# Reading the interface between a minibinder and a SAF domain protein

The target is a SAF domain-containing protein from Tumebacillus. The site centers on a strand whose backbone is available for pairing, together with the loops around it.

Target sequence: MKRTLLIVFCVSVGMGALGYTSWSQSTSSTVEAQPAPAMDDQTVKTIEVHGILPLKTKTDLIGESEVIVRGKVKDLLPSRWSNPNWERGQTIRNIVQTDVVVHVNQVYKGTPYDKDIAVRVDKGEVGNTVWKSEDEPDFTKGEDVILFLNQDNSDVARPEETYYVLSGMLQGKFSLDPKHPEDKRFHNDKESIDPASLTDEIPKEEEAYKKRPKPTPAKGDI

The binder has 65 residues, with two helices followed by two strands.

Starting design: SKELIRELKEELKKIEENYEPDVAEEKGKKLVKKYAKIMGIKPENLQLRRINYGGGFKFLLIRYH

Folding the sequences together gives this model.
């Protein structure tokens, strides 16, 4: 029954159905891997990125995130520039981004757009350019992760593509500690999550988030 | 120049904390241009990017070497 519906859905998509995931359209505007060559093609060009962001607690991450999932890292796609339409004469390049494909095994909050989702991180390498960011996490194929996710509302967002970004950059990725295999909790640098209790924690933490004093928005020039 | 970047990061954090996102971005970009000049860096090689998220926004300070 469901396989028959899938077949009909694929037929109705026509020529665009070669990728059966919604993010396959995200590759239609694939940045050519090569920005204009560096002036010396043997010289590594490092771009240094510093994040200016507050510490996020587990309560913050739960309250701020649209989607919270557990999954397995399925693949790391080749890094690319965020602006595939870079034009000659522009002196500043966009950013380097890497999509991490995650197979969702459990949903704690929200509704992910597919069972395989793309998580876009602002780091990687394209040609001789290295985009170096200490604030973006590393992913390893096969890694079991808990991710705190949002839509990309940044100035480099690609609205024609389907993907998520991490809430709080590296703070939104929790993973098992390989140095302590007996510890079944997931960790970022400062917090831990018991996956067995996270579903029950979320409504409580969302209530706690709502009850926190709302920060006054930064005022304009008054 | 390592000290200037650290100083710039601290000032950007104050701007982020005290202004609405659009105003903070405007002030932050002006400040970054000022520091690029002091450091002898071409303006296009020290950039400020704003990233919005559900609970607020953040800055990325980007240096092209």
């Amino acid at each position: 029954m469901k396989r028959t519906l899938l077949i009909v859905f694929c037929v109705s998509v026509g020529m665009g159905a070669l990728g059966y995931t919604s993010w396959s359209q995200s590759t239609s505007s694939t940045v050519e891997a090569q920005p204009a060559p560096a002036m010396d093609d043997q010289t590594v060009k490092t771009i240094e990125v510093h994040g200016i962001l507050p510490l996020k607690t587990k309560t913050d991450l739960i309250g701020e995130s649209e989607v919270i999932v557990r999954g397995k890292v399925k693949d790391l796609l080749p890094s690319r520039w965020s602006n595939p339409n870079w034009e000659r004469g522009q002196t500043i390049r966009n950013i380097v981004q890497t999509d991490v494909v995650v197979h969702v095994n459990q949903v704690y909050k929200g509704t992910p757009y597919d069972k395989d989702i793309a998580v876009r991180v602002d780091k990687g390498e394209v040609g001789n350019t290295v985009w170096k960011s200490e604030d973006e996490p590393d992913f390893t194929k096969g890694e079991d992760v808990i991710l705190f996710l949002n839509q990309d509302n940044s100035d480099v967002a690609r609205p024609e593509e389907t993907y998520y970004v991490l809430s709080g950059m590296l703070q939104g990725k929790f993973s098992l500690d390989p140095k302590h295999p007996e510890d079944k909790r997931f960790h970022n640098d400062k917090e831990s999550i018991d996956p067995a209790s996270l579903t029950d924690e979320i409504p409580k933490e969302e209530e706690a988030y709502k009850k926190r004093p709302k920060p006054t928005p930064a005022k304009g020039d008054i | 120049s390592k000290e200037l970047i650290r100083e710039l990061k601290e000032e950007l954090k104050k701007i982020e904390e005290n202004y609405e996102p659009d105003v903070a971005e405007e002030k932050g970009k002006k400040l970054v241009k000022k520091y690029a000049k002091i450091m002898g860096i071409k303006p296009e090689n020290l950039q400020l990017r704003r990233i919005n998220y559900g609970g607020g926004f953040k800055f990325l300070l980007i240096r092209y070497h």

All structures and outcomes here are computed rather than measured, with binding judged from models of the complex.

At the start, the binder's second strand and tail run alongside the target strand. Binder F59, L61, R63 and H65 form backbone hydrogen bonds with target I52, H50, E48 and T46, respectively. From the binder's first helix, K9 and K13 also rest against target I52.

## The first strand and first helix

Would you call R to K at position 49 a gain or a loss for binding? Seemingly neither, as the prediction is a wash. On the binder's first strand, arginine grazes target I95, and lysine only brushes target T91. The binder shifts, so that its N52 hydrogen-bonds with target D155 and its Y53 meets target N153. These additions bring no clear benefit, and the starting design stays.

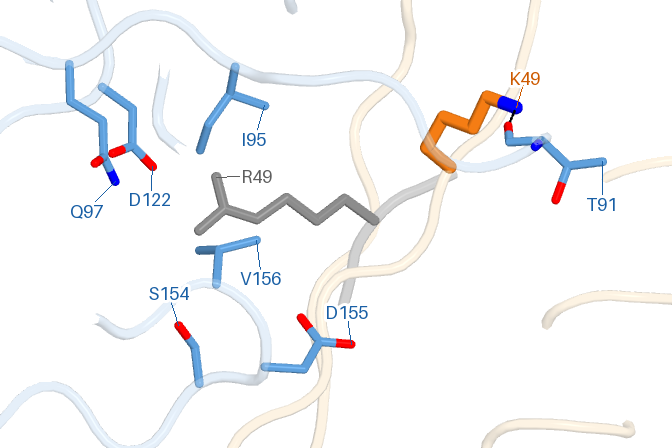
R to K at binder position 49, with the old side chain gray, the new one orange, and target residues including T91, I95 and D155 blue. Only one of the repeated predictions is pictured each time, with dashes for its possible hydrogen bonds; the text goes by what most predictions agree on, which may be fewer bonds.

Is binding impaired by K to R at position 13? Not at all; it is predicted to be enhanced. Both side chains lie against target I52, but with arginine the binder repositions, bringing its E16 onto that isoleucine and its N52 into hydrogen bonds with target D155. Those bonds also appear in the previous, neutral variant, so a better-seated first helix may be the likelier explanation. R13 is carried forward.

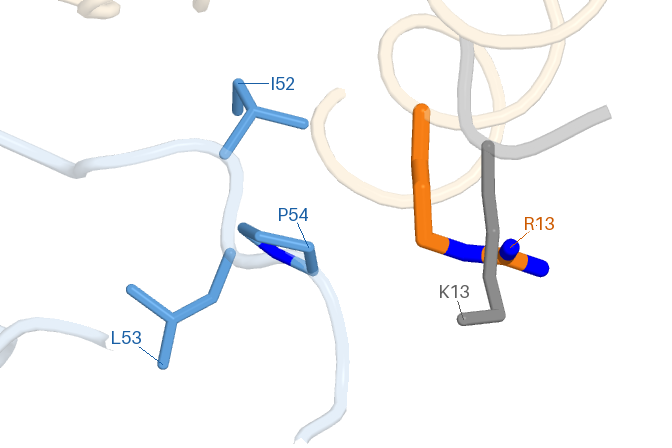
K to R at binder position 13, with target I52, L53 and P54.

## The strands and their connecting loop

Is G to T at position 54 expected to raise or lower affinity? It is expected to do neither. This binder loop residue bonds to target N153 backbone to backbone, which threonine can do as well as glycine. The pose changes and binder R49 comes off target R93, at no evident cost. Glycine stays.

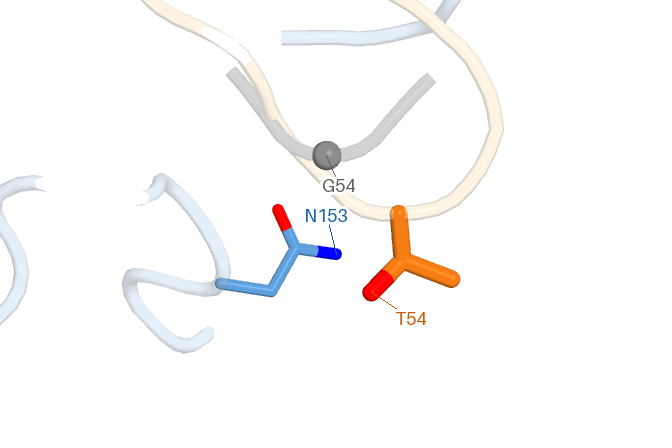
G to T at binder position 54, with target N153.

After I to M at position 51, how well does this binder bind? Less well than the best design so far, the model suggests. Isoleucine, on the first strand, lightly touches target I95, S154 and D155. Methionine settles against S154, but the binder moves, losing a hydrogen bond from its N52 to target D155 and the contact of its E16 with target I52. A branched, strand-favoring side chain may hold this region in place better, and isoleucine is retained.

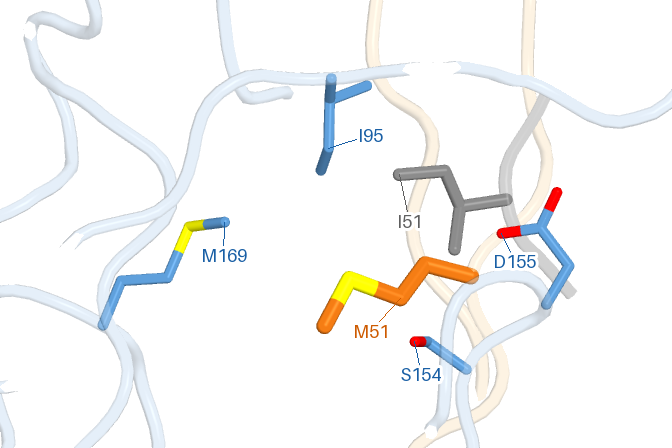
I to M at binder position 51, with target I95, S154, D155 and M169.

Should F to L at position 59 be considered a gain-of-binding variant? No, it is predicted to lose binding. Although the pose shifts, leucine keeps both the backbone bond and the packing with target I52, so the contacts alone do not explain the loss. Perhaps the broad phenyl ring covers that nonpolar side chain more fully. The mutation is dropped.

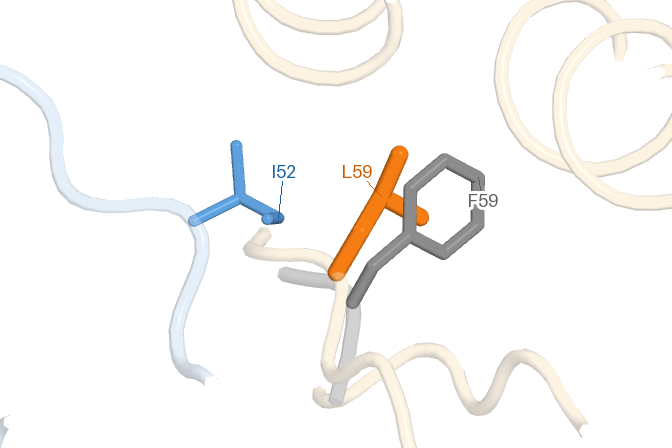
F to L at binder position 59, with target I52.

Could R to A at position 63 strengthen the binder's hold on the target? No, the prediction is a weaker hold. The backbone bond to target E48 survives as the binder shifts. Alanine does remove a long, positive side chain beside that glutamate, which could cost some attraction, although the modelled arginine forms no salt bridge with it. R63 stays.

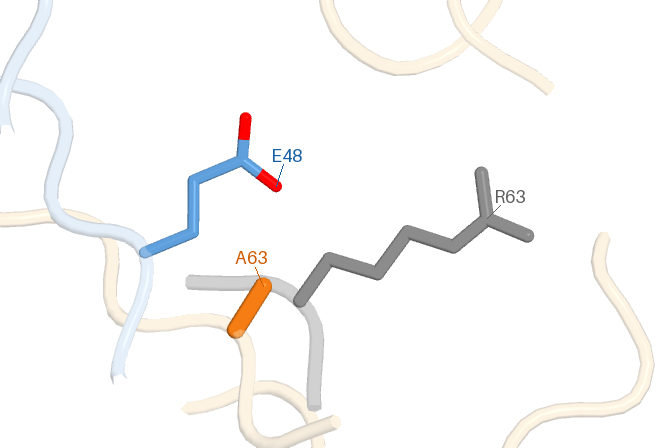
R to A at binder position 63, with target E48.

In your view, is G to H at position 55 a gain or a loss? In the model it comes out even. Glycine in this binder loop has no consistent partner on the target, and histidine only skims target D221. The ring seems to find room but little to hold, and it is not adopted.

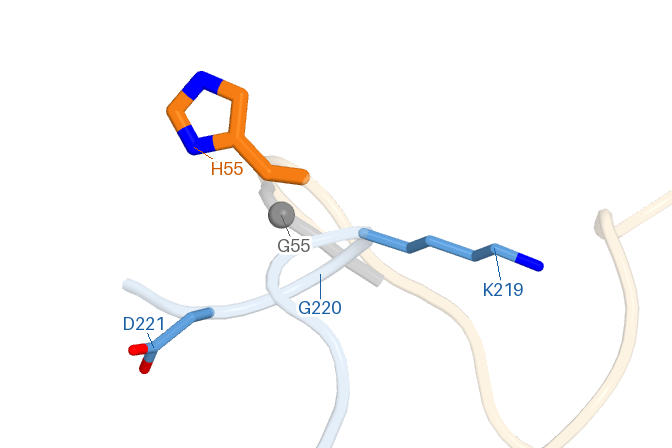
G to H at binder position 55, with target K219, G220 and D221.

Does F to Y at position 59 impair binding? Yes, predicted binding suffers. Tyrosine preserves the backbone bond with target I52 but no longer packs against it. As the binder moves, its E16 also leaves that residue and its Y53 leaves target N153. The added hydroxyl may be a poor match for this nonpolar spot, so phenylalanine remains.

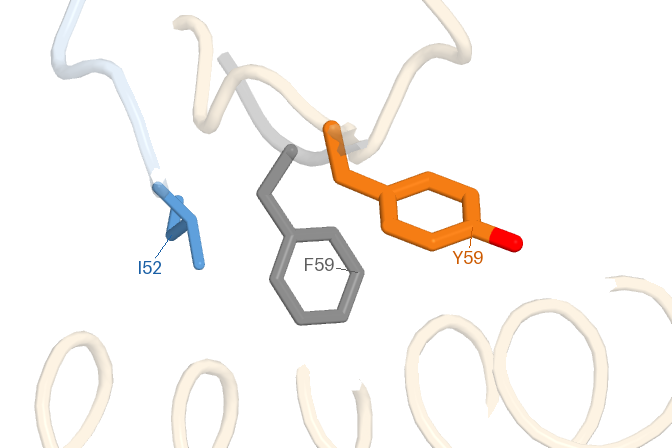
F to Y at binder position 59, with target I52.

Would you expect K to R at position 58 to enhance or reduce affinity? It is expected to reduce it. On the binder's second strand, lysine sits at the fringe of target I52, D122, E136 and M169. Arginine, in an altered pose, makes only glancing contact with target I52 and P54. The charge is unchanged, which suggests that the bulkier tip is the difficulty. Lysine is kept.

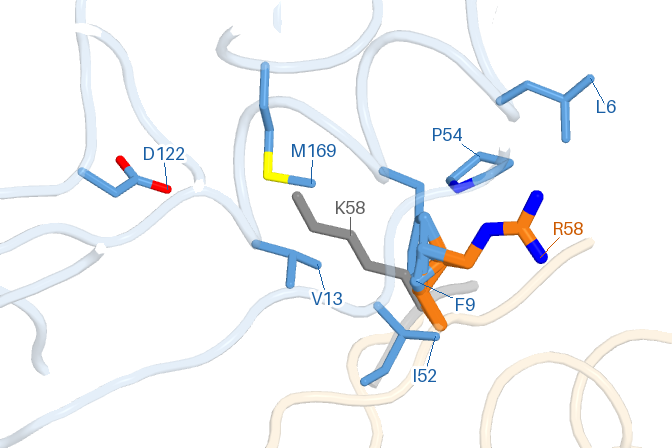
K to R at binder position 58, with target residues including I52, P54, D122 and M169.

## The tail, strands and loop

With Y to W at position 64, how well does the binder bind? Probably less well than before, going by the prediction. Both rings in the binder's tail lie against target I47, and no other contact changes to account for the result. A larger aromatic is not automatically a better one, and tyrosine stays.

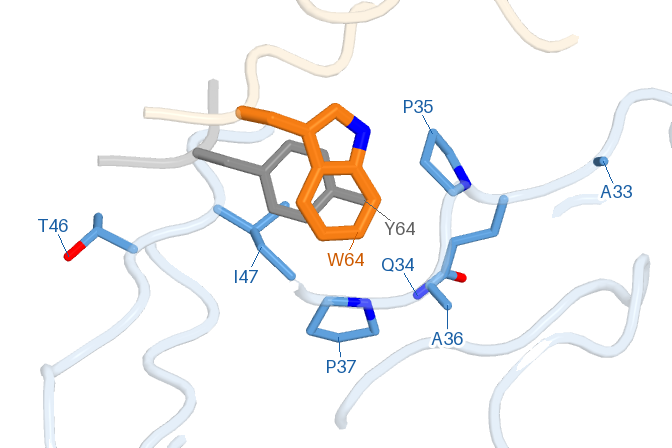
Y to W at binder position 64, with target residues including P35, T46 and I47.

Does R to Y at position 49 count as a gain-of-binding variant? Yes, it gains binding in the model. In the best design so far, this arginine hydrogen-bonds to the backbone of target N94 but also presses against target R93, putting two positive charges close together. Tyrosine keeps the packing with R93 and bonds to that residue's backbone. Binder Y64 gains a hydrogen bond to target R93 too, while binder E16 slips off target I52. Relief of charge repulsion plausibly contributes, and Y49 is carried forward with R13.

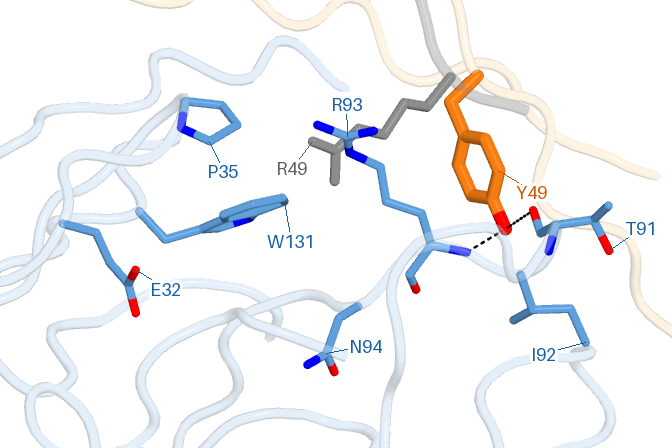
R to Y at binder position 49, with target residues including I92, R93, N94 and W131.

On this background, could F to L at position 59 boost binding? No, it again lowers predicted binding. Leucine retains the backbone bond and packing with target I52. Binder E16 and H65 pick up contacts with target I52 and T46, respectively, while binder G54 loses a hydrogen bond to target N153. The same outcome on two backgrounds strengthens the inference that the phenyl ring matters, and it is retained.

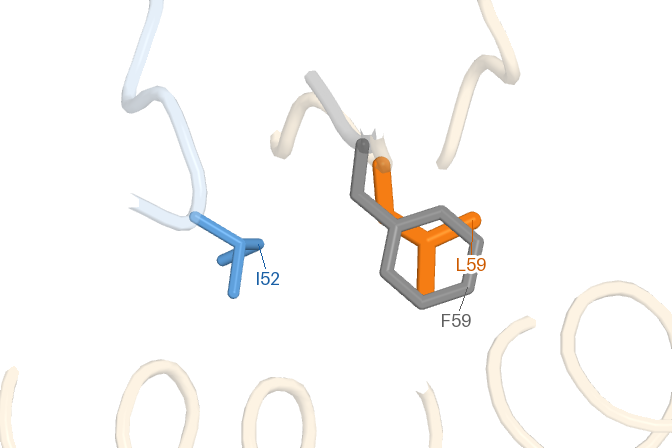
F to L at binder position 59, beside target I52.

With Y49 in the binder, would you judge K to R at position 58 a gain or a loss? It is computed to be a loss. Lysine only brushes target I52, D122 and M169, whereas arginine forms a salt bridge with D122 and rests on M169. Binder E16 also returns to target I52. These contacts look favorable and do not explain the outcome, a reminder that a new salt bridge guarantees nothing. Lysine stays.

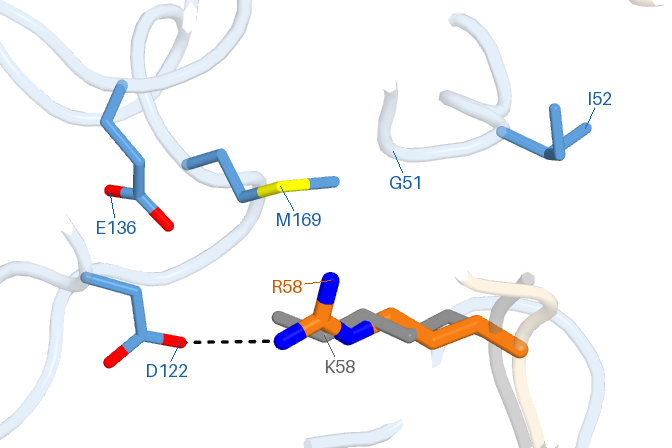
K to R at binder position 58, with target G51, I52, D122, E136 and M169.

Is binding of the present design impaired by G to T at position 54? No, it is predicted to be preserved. Glycine's backbone hydrogen bonds to target N153 give way to threonine packing against the same residue. One kind of contact may compensate for the other, and the best design so far is unchanged.

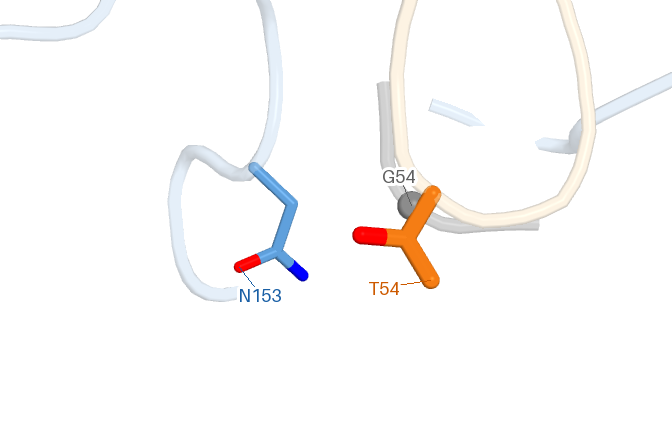
G to T at binder position 54, beside target N153.

## The helices and the first strand

Is K to L at position 9 likely to enhance affinity or reduce it? A reduction is expected. From the first helix, lysine lies against target H50 and I52, hydrogen-bonds to H50 and forms a salt bridge with target D135. Leucine keeps only the packing. The binder shifts, its L12 leaves target I52, and backbone bonds from binder F59 to target I52 and from binder G54 to target N153 disappear, though binder H65 gains contact with target T46. Lysine's charged tip appears to help anchor the whole arrangement, and it is kept.

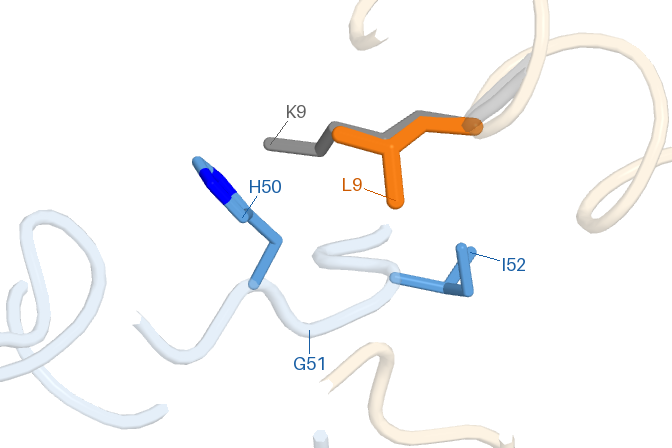
K to L at binder position 9, with the old binder laid onto the new pose beside target H50, G51 and I52.

How well does the binder bind after K to Y at position 27? About as well as before, by the prediction. Lysine on the second helix leans on target I222, while tyrosine finds no lasting partner. Binder E16 regains target I52, and binder L60 loses target V49. The lysine's contact seems dispensable, but tyrosine offers no advantage and is left out.

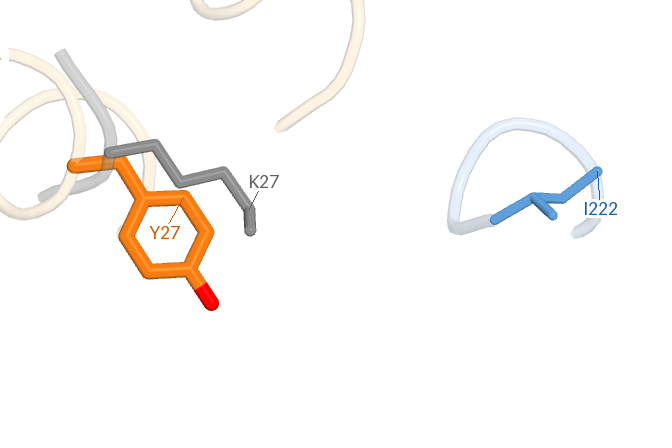
K to Y at binder position 27, with target I222.

Should Y to K at position 49 be classed as a gain of binding? No, modelled binding falls. Tyrosine's packing and hydrogen bond with target R93 are replaced by lysine lying against target I92. The pose changes, and binder Y64 loses its own bond to target R93. Lysine roughly matches arginine in the earlier comparison, and both trail tyrosine, which suggests that this target loop prefers an uncharged ring to a positive side chain. Y49 remains.

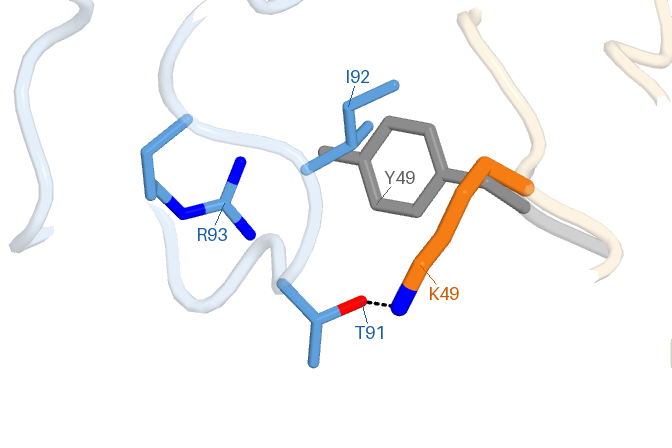
Y to K at binder position 49, with target T91, I92 and R93.

Could E to V at position 16 boost affinity for the target? Yes, and the predicted boost is large. Glutamate scarcely reaches target I52, whereas valine sits against target P54. Along the same helix, binder E17 also meets P54, binder R13 reaches target L55, and binder K9 adds a salt bridge with target E134. In exchange, K9 leaves target I52, and binder G54 loses its backbone pairing with target N153. A compact, nonpolar side chain probably suits the proline ring and lets the helix settle along this loop. V16 is kept.

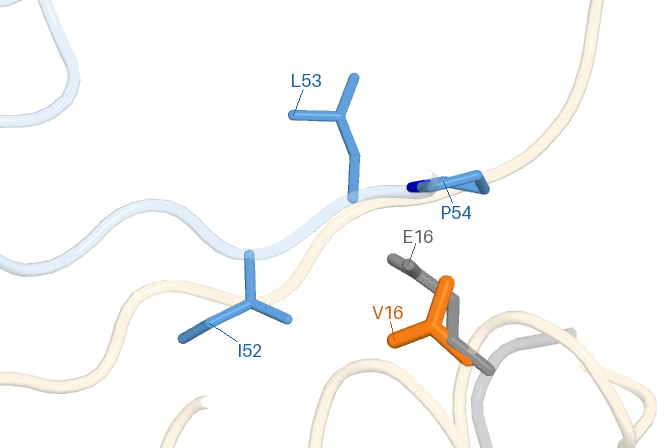
E to V at binder position 16, with target I52, L53 and P54.

## The whole interface

The best design overall combines K to R at position 13, E to V at position 16 and R to Y at position 49. It is predicted to bind far better than the starting design, and its interface is modelled with confidence.

Final design: SKELIRELKEELRKIVENYEPDVAEEKGKKLVKKYAKIMGIKPENLQLYRINYGGGFKFLLIRYH

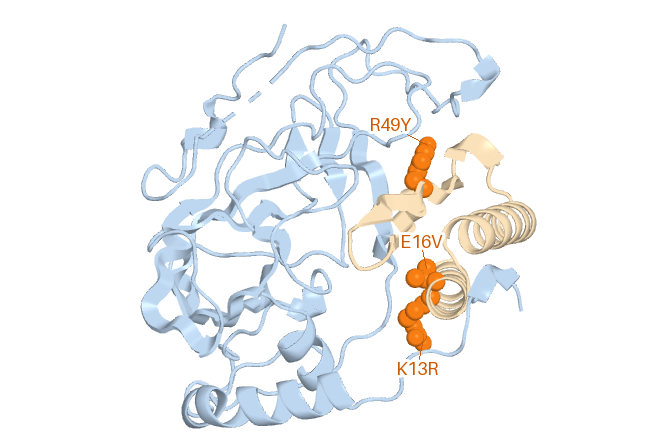
The whole final complex, with the target pale blue, the binder pale orange, and side chains that differ from the start as orange spheres.

## What this target wants from a binder

The predictions favor a paired strand with a helix packed beside it. Binder F59, L61 and R63 supply the backbone bonds to target I52, H50 and E48, and side chains in this stretch matter too. Phenylalanine is preferred over leucine or tyrosine at 59, arginine over alanine at 63, and tyrosine over tryptophan at 64. Position 58 favors lysine over arginine, and in the final model that lysine forms a salt bridge with target D122.

On the binder's first helix, the models favor lysine at 9 to reach target H50, E134 and D135, arginine at 13 to lie across target I52 and L55, and especially a small nonpolar valine at 16 against target P54. On its first strand, they favor tyrosine at 49 beside target R93 and isoleucine at 51, next to the hydrogen bonds between binder N52 and target D155.

Binder positions 27, 54 and 55 tolerate the replacements tried without benefiting from them. The predictions argue against a positive charge at 49, glutamate at 16, methionine at 51 and loss of the charge at 9, and against assuming that a similar side chain is a safe substitute along the paired strand.